The target is the Cro repressor, with the sequence: MNLIKEAVLLAGGTSKAAKACGVSPRAVNKWVRNGRLPRTEHSGETNHAQRLSEASGGSFSAAELLRLLKASVHGEEVTRLGTDGSALNVPVQASSVEVAP

The starting binder is an antibody Fv: VH: QVQLVQSGAEVKKPGASVKVSCKAFGYNFTGYFIHWVRQAPGQGLEWVGWIVIGISMKKYAQKFQGRVTMTRDTSISTAYMELSRLRSDDTAVYYCARNPIFTSTDWFDVWGQGTMVTVSS VL: DIQMTQSPSSVSASVGDRVTIACRASQDIDKSLNWYQQRPGKAPQLLIYAADKLHSGVPSRFSGSGSGTDFTLTINSLQPEDFATYYCQQHKQSNLTFGGGTKLEIK

Structure prediction before any mutation:
């Protein structure tokens, strides 16, 4: 379970999400597997978060989803190291760091 | 240490509501789902729903649609589940459990201690 | 919804025995399956995720296998602390479902 998987499921599943976003089902499956949207979403070239939100009947805000995903990309990685209350020792998701090609 | 600490046992009459709290310690609360799972006496586990703490995104089991509300207050690292129109078959221990929002390597890795809710006339 | 069926519902065994618990999904869930252990009076604890991966700190005598619809939890060389109820749980769908549980009792 991850945030992207649940957003896609709220949008009606892979097939409906793909249609809503104008991409292949394979592309949506890649988003779910990686736990992120494509780099073009974060640059503003695409509007997949908006299309997912619309397909979900507004079950979540596209702006809030994108903000939380961007926080993950910019190193809002939660670690147990260095804080009293730190709880999550999650590896930096390869999908959460935009590496220039 | 990482833990989830729940509010104390509740005794309610049919038709009332109950609000159970789940306070998080020792981790970044906003990076997780909080799930609610219940267990009737002598019975198995039943999923009630989840909320993403960092944003207003939630899912309820169809059985509880219209009767359950999940909220959170990030300023005190606390999640809430409110169940309304209680009936005797809502008698159960209610657990909160977390899972990370960005990885699936651990699922419900931390559970609260449970809150017994008894519905009797 | 995806129904999860566990078998057996209970099993009696002795310390040192090997026990196998089955879990079947009503439709293909790939490896989106977890196993939990619940000791009497305690909250459940994660044992296995992704059908076959041990959670941190879980003894190697626990193993999971399966994909699709048929899954197995195996406990080799039972220890006294292993007498508990075991639940499988799918996360292929957002509407999460648990198996009915398997109670492992001391013989």
């Amino acid at each position: 379970m991850n945030l992207i998987k649940e957003a896609v499921l709220l949008a009606g599943g892979t097939s409906k999400a793909a249609k809503a976003c104008g991409v292949s089902p394979r592309a949506v499956n890649k988003w779910v597997r990686n736990g992120r949207l494509p780099r073009t979403e974060h640059s503003g070239e695409t509007n997949h978060a908006q299309r997912l939100s619309e397909a979900s009947g507004g079950s979540f805000s596209a702006a809030e989803l994108l903000r939380l995903l961007k926080a993950s990309v910019h190193g809002e990685e939660v670690t147990r190291l260095g804080t009293d209350g730190s709880a999550l020792n999650v590896p930096v998701q390869a999908s959460s760091v935009e590496v220039a090609p | 240490q990482v833990q989830l600490v729940q509010s104390g046992a509740e005794v309610k009459k049919p038709g009332a509501s109950v609000k159970v709290s789940c306070k998080a310690f020792g981790y970044n609360f906003t990076g997780y789902f909080i799930h609610w799972v219940r267990q009737a006496p002598g019975q198995g586990l039943e999923w009630v729903g989840w909320i993403v703490i960092g944003i207003s995104m939630k899912k309820y089991a169809q059985k509880f649609q219209g009767r359950v509300t999940m909220t959170r207050d990030t300023s005190i690292s606390t999640a809430y589940m409110e169940l309304s129109r209680l009936r005797s078959d809502d008698t159960a221990v209610y657990y909160c459990a977390r899972n990370p929002i960005f990885t699936s390597t651990d699922w419900f890795d931390v559970w609260g201690q449970g809150t017994m809710v008894t519905v009797s006339s | 919804d995806i129904q999860m069926t566990q078998s057996p519902s209970s099993v009696s065994a002795s310390v040192g025995d090997r026990v196998t618990i089955a879990c079947r999904a009503s439709q293909d869930i790939d490896k989106s399956l977890n196993w939990y252990q619940q000791r009497p009076g305690k909250a459940p604890q994660l044992l296995i995720y992704a059908a076959d991966k041990l959670h941190s700190g879980v003894p190697s005598r626990f193993s999971g296998s399966g994909s699709g619809t048929d899954f197995t939890l195996t406990i080799n060389s039972l220890q006294p602390e292993d007498f508990a109820t075991y639940y499988c749980q799918q996360h292929k769908q957002s509407n999460l479902t648990f198996g009915g549980g398997t109670k492992l009792e001391i013989k």

Binder residues carry the prefix VH or VL, target residues carry none, and numbering is sequential along each chain. All structures and binding outcomes here are computational predictions, with no experimental measurement behind them.

The site joins the target's N-terminus to a helix that includes E64, L68, L69 and S72. In the starting complex, M1 lies among VH F33, VH H35, VH W50, VH W107 and VL L96. CDR-H2 covers L3, E6, L10, F60 and E64, while CDR-H3 meets L3 and the helix from L68 to S72. CDR-L3 adds hydrogen bonds to K5 and E6. Each step is compared with the reference, the best design up to that point.

## Step 1: VH M57D

The substitution VH M57D is predicted to diminish binding greatly and is discarded. In CDR-H2, the methionine rests against L3, E6, L10 and F60, whereas the variant cannot be placed reliably. Aspartate probably suits this spot poorly because it brings a negative charge to a largely hydrophobic patch beside the acidic E6.

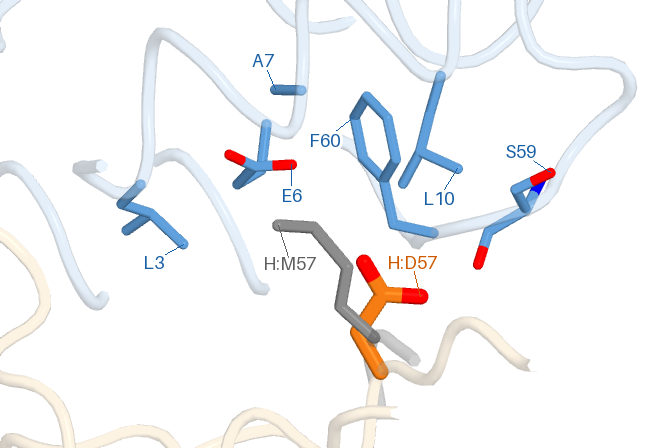
VH M57D is laid onto the reference pose near L3, E6, L10 and F60, with the old side chain gray, the new one orange and target residues blue. Here and below, any dashes link polar atoms that lie close in one sampled model; the description keeps to bonds found in a majority of the models.

## Step 2: VH F102E

With VH F102E the design ranks worse, so the reference stands. This CDR-H3 phenylalanine lies across L68, L69 and S72; glutamate offers only a hydrogen bond to S72. Although the pose shifts and VH M57 reaches A7, a polar contact seems a poor exchange for covering the leucines.

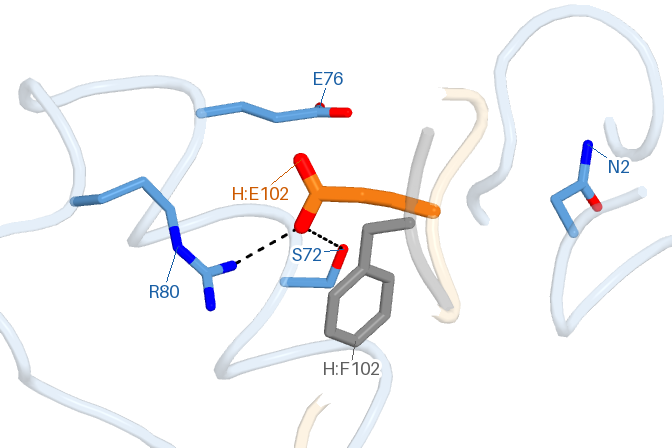
VH F102E is shown near N2 and S72, with the old binder laid onto the new pose.

## Step 3: VH G54M, VH F102W, VL K92G

Together, VH G54M, VH F102W and VL K92G are predicted to destabilize the complex severely, and none is kept. In the reference, VH G54 grazes L68, VL K92 grazes K5 and L9, and VH F102 sits on the helix. Added bulk near L68 could cause crowding, but without a dependable structure the cause remains open.

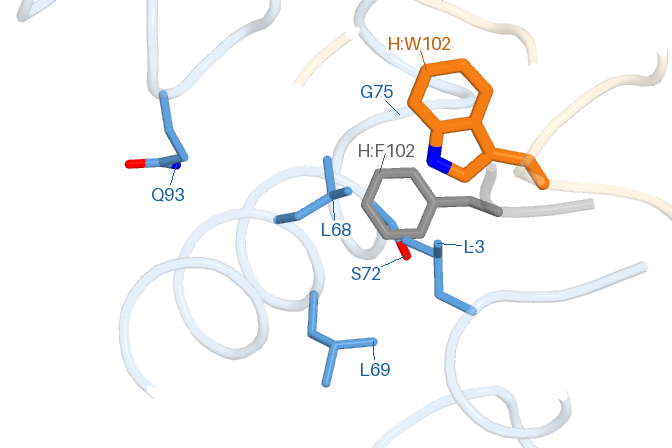
VH F102W is shown with L3, L68, L69 and S72.

## Step 4: VH N28Y, VH F33N, VL S94V

The variant carrying VH N28Y, VH F33N and VL S94V is predicted to bind far more weakly and is dropped. Its pose is uncertain. Beforehand, VH N28 is peripheral, but VH F33 in CDR-H1 covers M1, N2 and E6, and VL S94 hydrogen-bonds to E6. Losing either the ring or the hydroxyl could be costly.

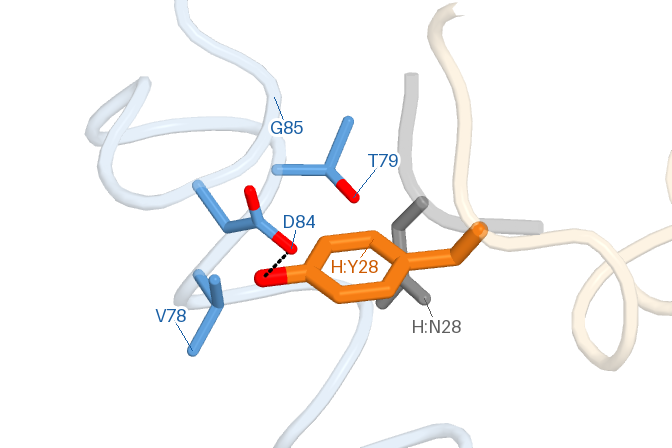
VH N28Y is shown with V78, T79, D84 and G85.

## Step 5: VH Y32S, VH F33I, VH F102E

For VH Y32S, VH F33I and VH F102E, the predicted effect is strongly negative, leaving the reference unchanged. VH Y32 has no consistent target contact, while the two phenylalanines cover the N-terminus and the helix. No trustworthy pose emerges. The decline exceeds that of VH F102E alone, suggesting an additional cost from the CDR-H1 substitutions.

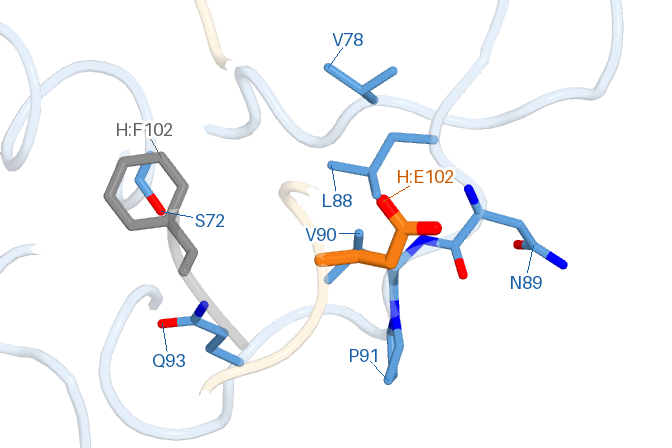
VH F102E is laid onto the reference pose near S72, V78 and L88.

## Step 6: VH T103G

VH T103G is predicted to leave binding about unchanged and is not adopted. The CDR-H3 threonine only brushes M1 and N2, and glycine makes no lasting contact. As the pose adjusts, VH D106 gains a hydrogen bond to the M1 backbone and VL H91 loses one to K5, changes that may offset each other.

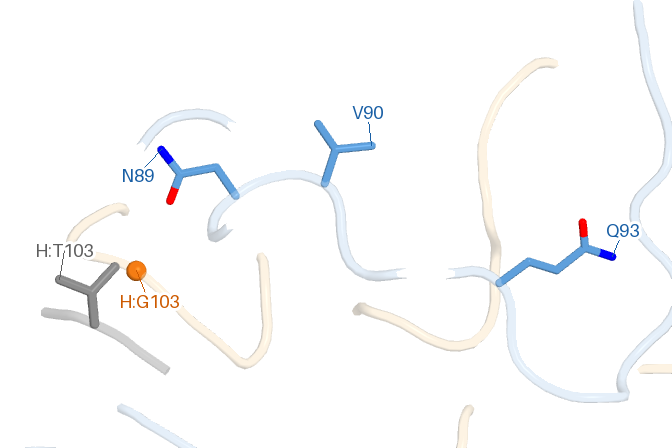
VH T103G is shown with N89, V90 and Q93.

## Step 7: VH W50I, VH S56Y, VL H91Q

The combination of VH W50I, VH S56Y and VL H91Q ranks far worse and is set aside. In the reference, VH W50 lies against M1 and E6, while VH S56 and VL H91 use their backbones to bond to E64 and K5, respectively. Removal of the broad indole is a plausible cause, though the variant gives no reliable pose to confirm it.

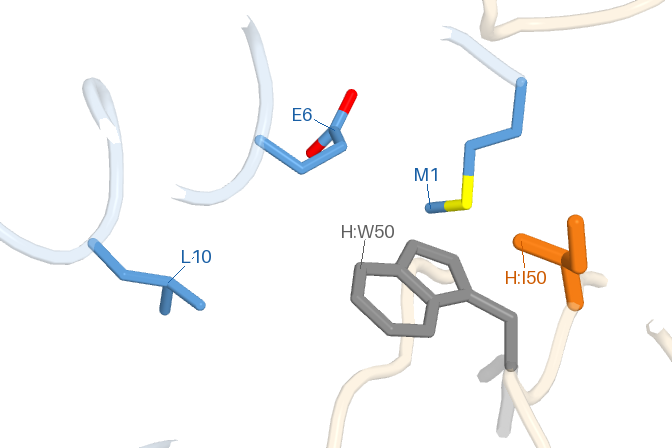
VH W50I is shown with M1, E6 and L10.

## Step 8: VH I101L

VH I101L is predicted to boost binding, and the variant becomes the reference. Both isomers make a backbone-to-backbone hydrogen bond with L3 and nestle against L3 and L68, so the local contacts do not explain the gain. Moving the branch away from the backbone may let CDR-H3 settle more comfortably. The shifted pose also brings VH M57 against A7.

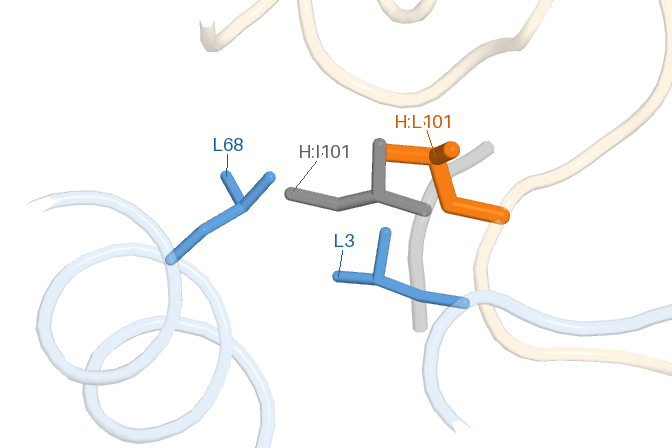
VH I101L is shown with L3 and L68.

## Step 9: VH N28M, VH I55L, VL S94N

Introducing VH N28M, VH I55L and VL S94N is predicted to diminish binding sharply, so the reference stays. VH M28 sits more fully against V78, and VH L55 retains the contacts with E64, L65 and L68. VL N94, however, leans on L9 and gives up the hydrogen bond to E6. That loss is the most visible suspect, although it is not tested alone.

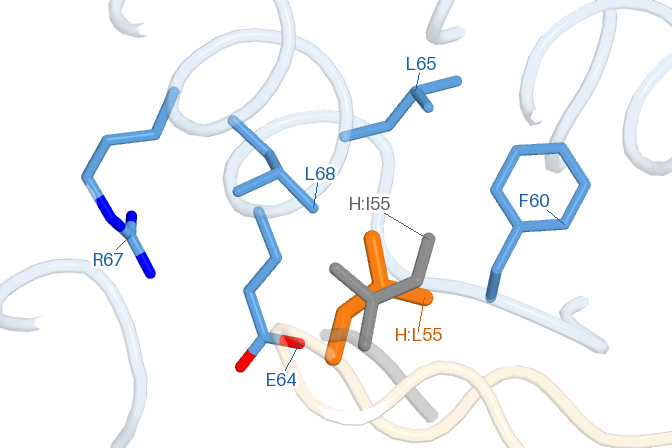
VH I55L is shown with E64, L65 and L68.

## Step 10: VH N28H, VH M57I, VH T103F

With VH N28H, VH M57I and VH T103F, the design is predicted to bind much more weakly and is rejected. VH H28 remains marginal. VH I57 keeps L10 and F60 but leaves L3, E6 and A7, while VH F103 spreads over N2, R33, N34 and G35. The binder shifts, and VH S56 loses its bond to E64. Covering new surface apparently fails to compensate for the rearrangement.

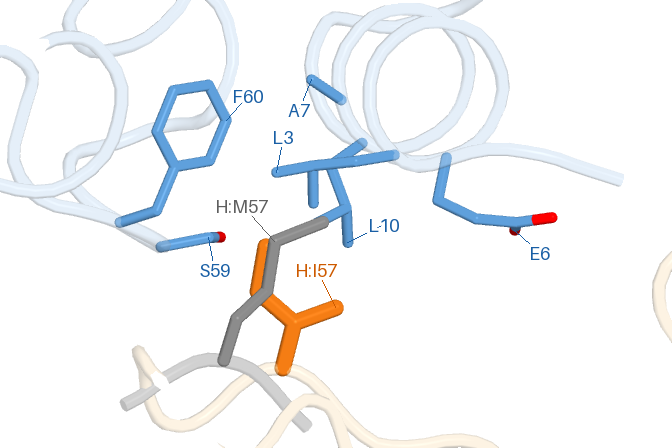
VH M57I is shown with L3, E6, A7, L10 and F60.

## Step 11: VH G54K, VH N99L, VH F102W

VH G54K, VH N99L and VH F102W have a large negative predicted effect and are not retained. VH K54 now meets L68, VH L99 meets M1, and VH W102 preserves contact with L3, L68 and S72. Yet VH L101 loses both its backbone bond with L3 and its packing against L68, and VH F33 leaves N2. The added bulk may push CDR-H3 out of register.

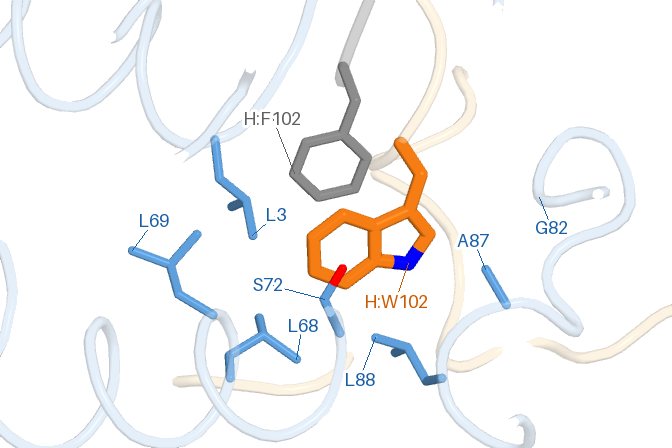
VH F102W is shown with L3, L68, L69 and S72.

## Step 12: VH G31L, VH S56H, VL S94T

Jointly, VH G31L, VH S56H and VL S94T are predicted to stabilize the complex, and all three enter the reference. VH L31 just reaches L68, and VH H56 adds a side-chain hydrogen bond to E64 alongside the backbone one. VL T94 keeps the bond to E6 and, with its extra methyl group, also packs there.

Elsewhere, VH D106 bonds to the M1 backbone, VH W107 leaves M1, and VL H91 loses its bond to K5. Closer engagement of the two glutamates may underlie the gain, but no single substitution can be credited.

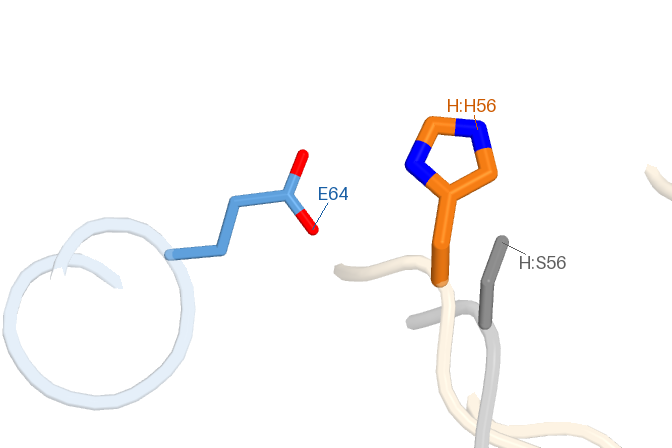
VH S56H is shown with E64.

## Step 13: VH I55M, VH S104N, VH D106G

The design with VH I55M, VH S104N and VH D106G is predicted to bind more tightly and replaces the reference. The longer, flexible VH M55 extends to L3 and F60 while keeping E64, L65 and L68. VH N104 preserves the hydrogen bond to N2 and adds one to the M1 backbone, just as VH G106 gives up such a bond.

VL L96 gains contact with M1, while VH M57 and VL T94 stop packing against E6. Fuller hydrophobic coverage and the reorganized N-terminal bonds could both contribute.

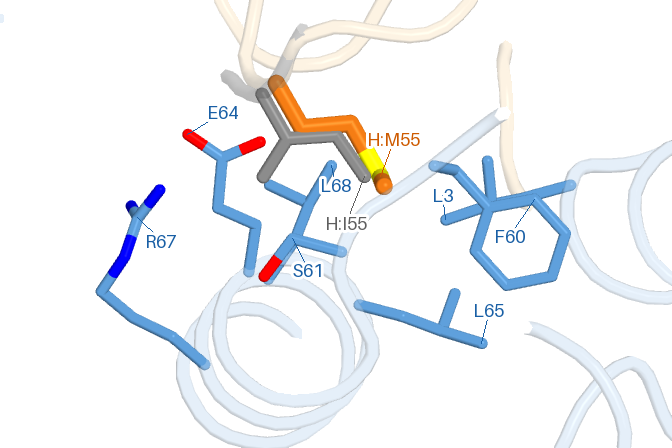
VH I55M is shown with L3, F60, E64, L65 and L68.

## Step 14: VH W50N, VH T103G, VL N95P

Combining VH W50N, VH T103G and VL N95P gives a design that ranks worse and is discarded. VH N50 trades packing against M1 and E6 for a hydrogen bond to E6, the VH G103 backbone bonds to N2, and VL P95 stays clear of the target. Among other changes, VH H35 leaves M1, VH M55 leaves L3, and VH N104 loses its bond to N2. The new polar contacts seem insufficient to replace the enclosure of M1.

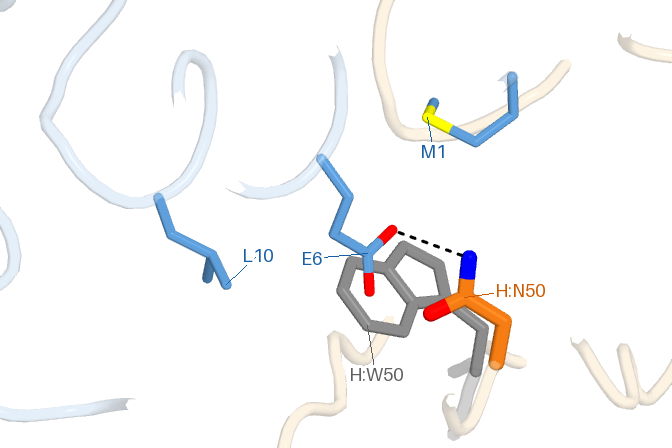
VH W50N is shown with M1, E6 and L10.

## Step 15: VH M57L

The predicted effect of VH M57L is positive, and it is carried forward. Leucine contacts only L10, whereas methionine also reaches L3, A7 and F60, so local packing does not explain the result. The benefit may come from the altered pose, in which VH L31 settles on A71 and S72 and VH F33 exchanges E6 for L3, even though VH H35 leaves M1 and VH L101 leaves L68.

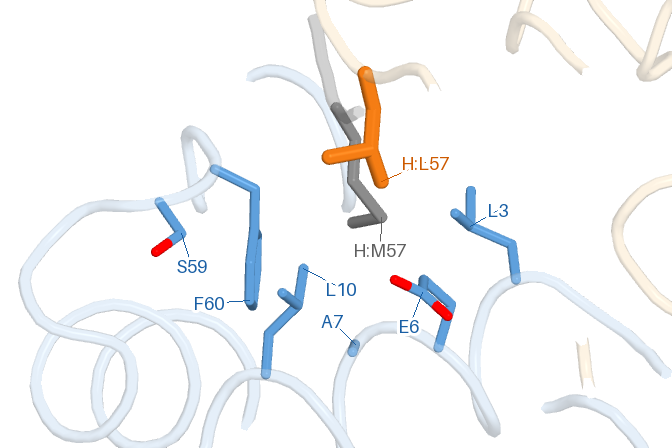
VH M57L is shown with L3, A7, L10 and F60.

## Step 16: VH F33W, VH V52T, VH F102M

VH F33W, VH V52T and VH F102M are predicted to destabilize the complex greatly, so the reference holds. All three original residues touch L3, and VH F102 also spans I4, L65, L68, L69 and S72. The variant has no credible pose. Changing size, polarity and shape together probably disrupts the close fit around L3.

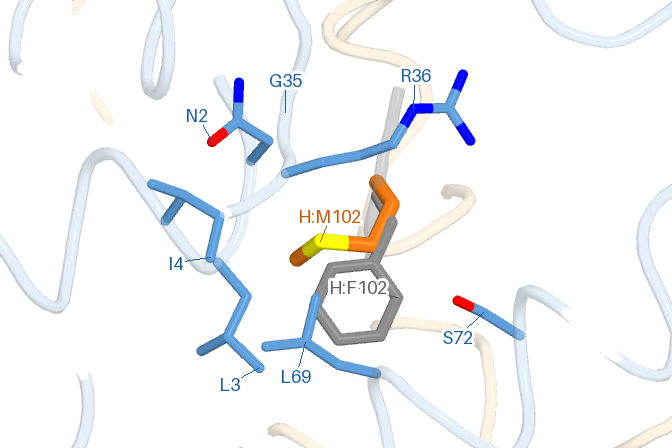
VH F102M is laid onto the reference pose near L3, I4, L69 and S72.

## Step 17: VH F33V

On its own, VH F33V ranks far worse and is not kept. Phenylalanine spans M1, N2 and L3, but valine reaches only M1. VH L101 loses its backbone bond with L3, and VH F102 withdraws from I4 and L65, although new hydrogen bonds form to the M1 backbone. The ring appears both to cover the N-terminus and to help position CDR-H3.

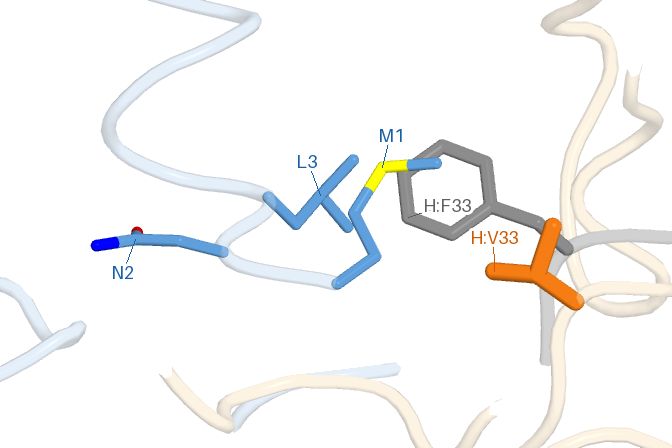
VH F33V is shown with M1, N2 and L3.

## The resulting design

The best design is that of step 15, which is predicted to bind far more tightly than the start and has a confidently modelled interface. It carries G31L, I55M, S56H, M57L, I101L, S104N and D106G in VH, and S94T in VL.

Its sequence is: VH: QVQLVQSGAEVKKPGASVKVSCKAFGYNFTLYFIHWVRQAPGQGLEWVGWIVIGMHLKKYAQKFQGRVTMTRDTSISTAYMELSRLRSDDTAVYYCARNPLFTNTGWFDVWGQGTMVTVSS VL: DIQMTQSPSSVSASVGDRVTIACRASQDIDKSLNWYQQRPGKAPQLLIYAADKLHSGVPSRFSGSGSGTDFTLTINSLQPEDFATYYCQQHKQTNLTFGGGTKLEIK

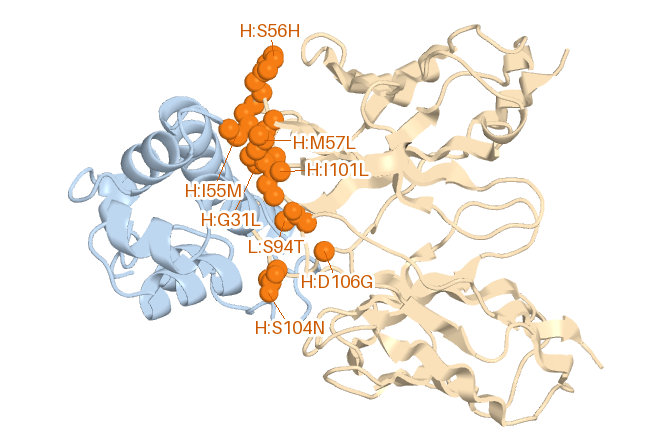
The final complex is shown with the target pale blue, the binder pale orange and side chains that differ from the start as orange spheres.

The predictions favor a binder that encloses M1 and L3 while covering the neighboring helix with hydrophobic side chains. The aromatic rings of VH F33, VH W50 and VH F102 carry much of this interface, with single substitutions supporting both phenylalanines. Leucine is preferred over isoleucine at VH 101, whose backbone pairs with L3, and over methionine at VH 57, beside L10. VH L31, VH V52, VH M55 and VL L96 complete the nonpolar surface.

Around this core, the favored design places polar partners: VH N104 for M1 and N2, VL H91 for the M1 backbone, and both the hydroxyl of VL T94 and a salt bridge from VH K59 for E6. Their individual contributions are not isolated.

The predictions disfavor acidic residues at VH 57 and VH 102 and a small side chain at VH 33. Less directly, they argue against replacing VH W50, removing the hydroxyl at VL 94, or enlarging VH 54 and VH 102 together. New contacts are not expected to help when they cost the backbone pairing with L3.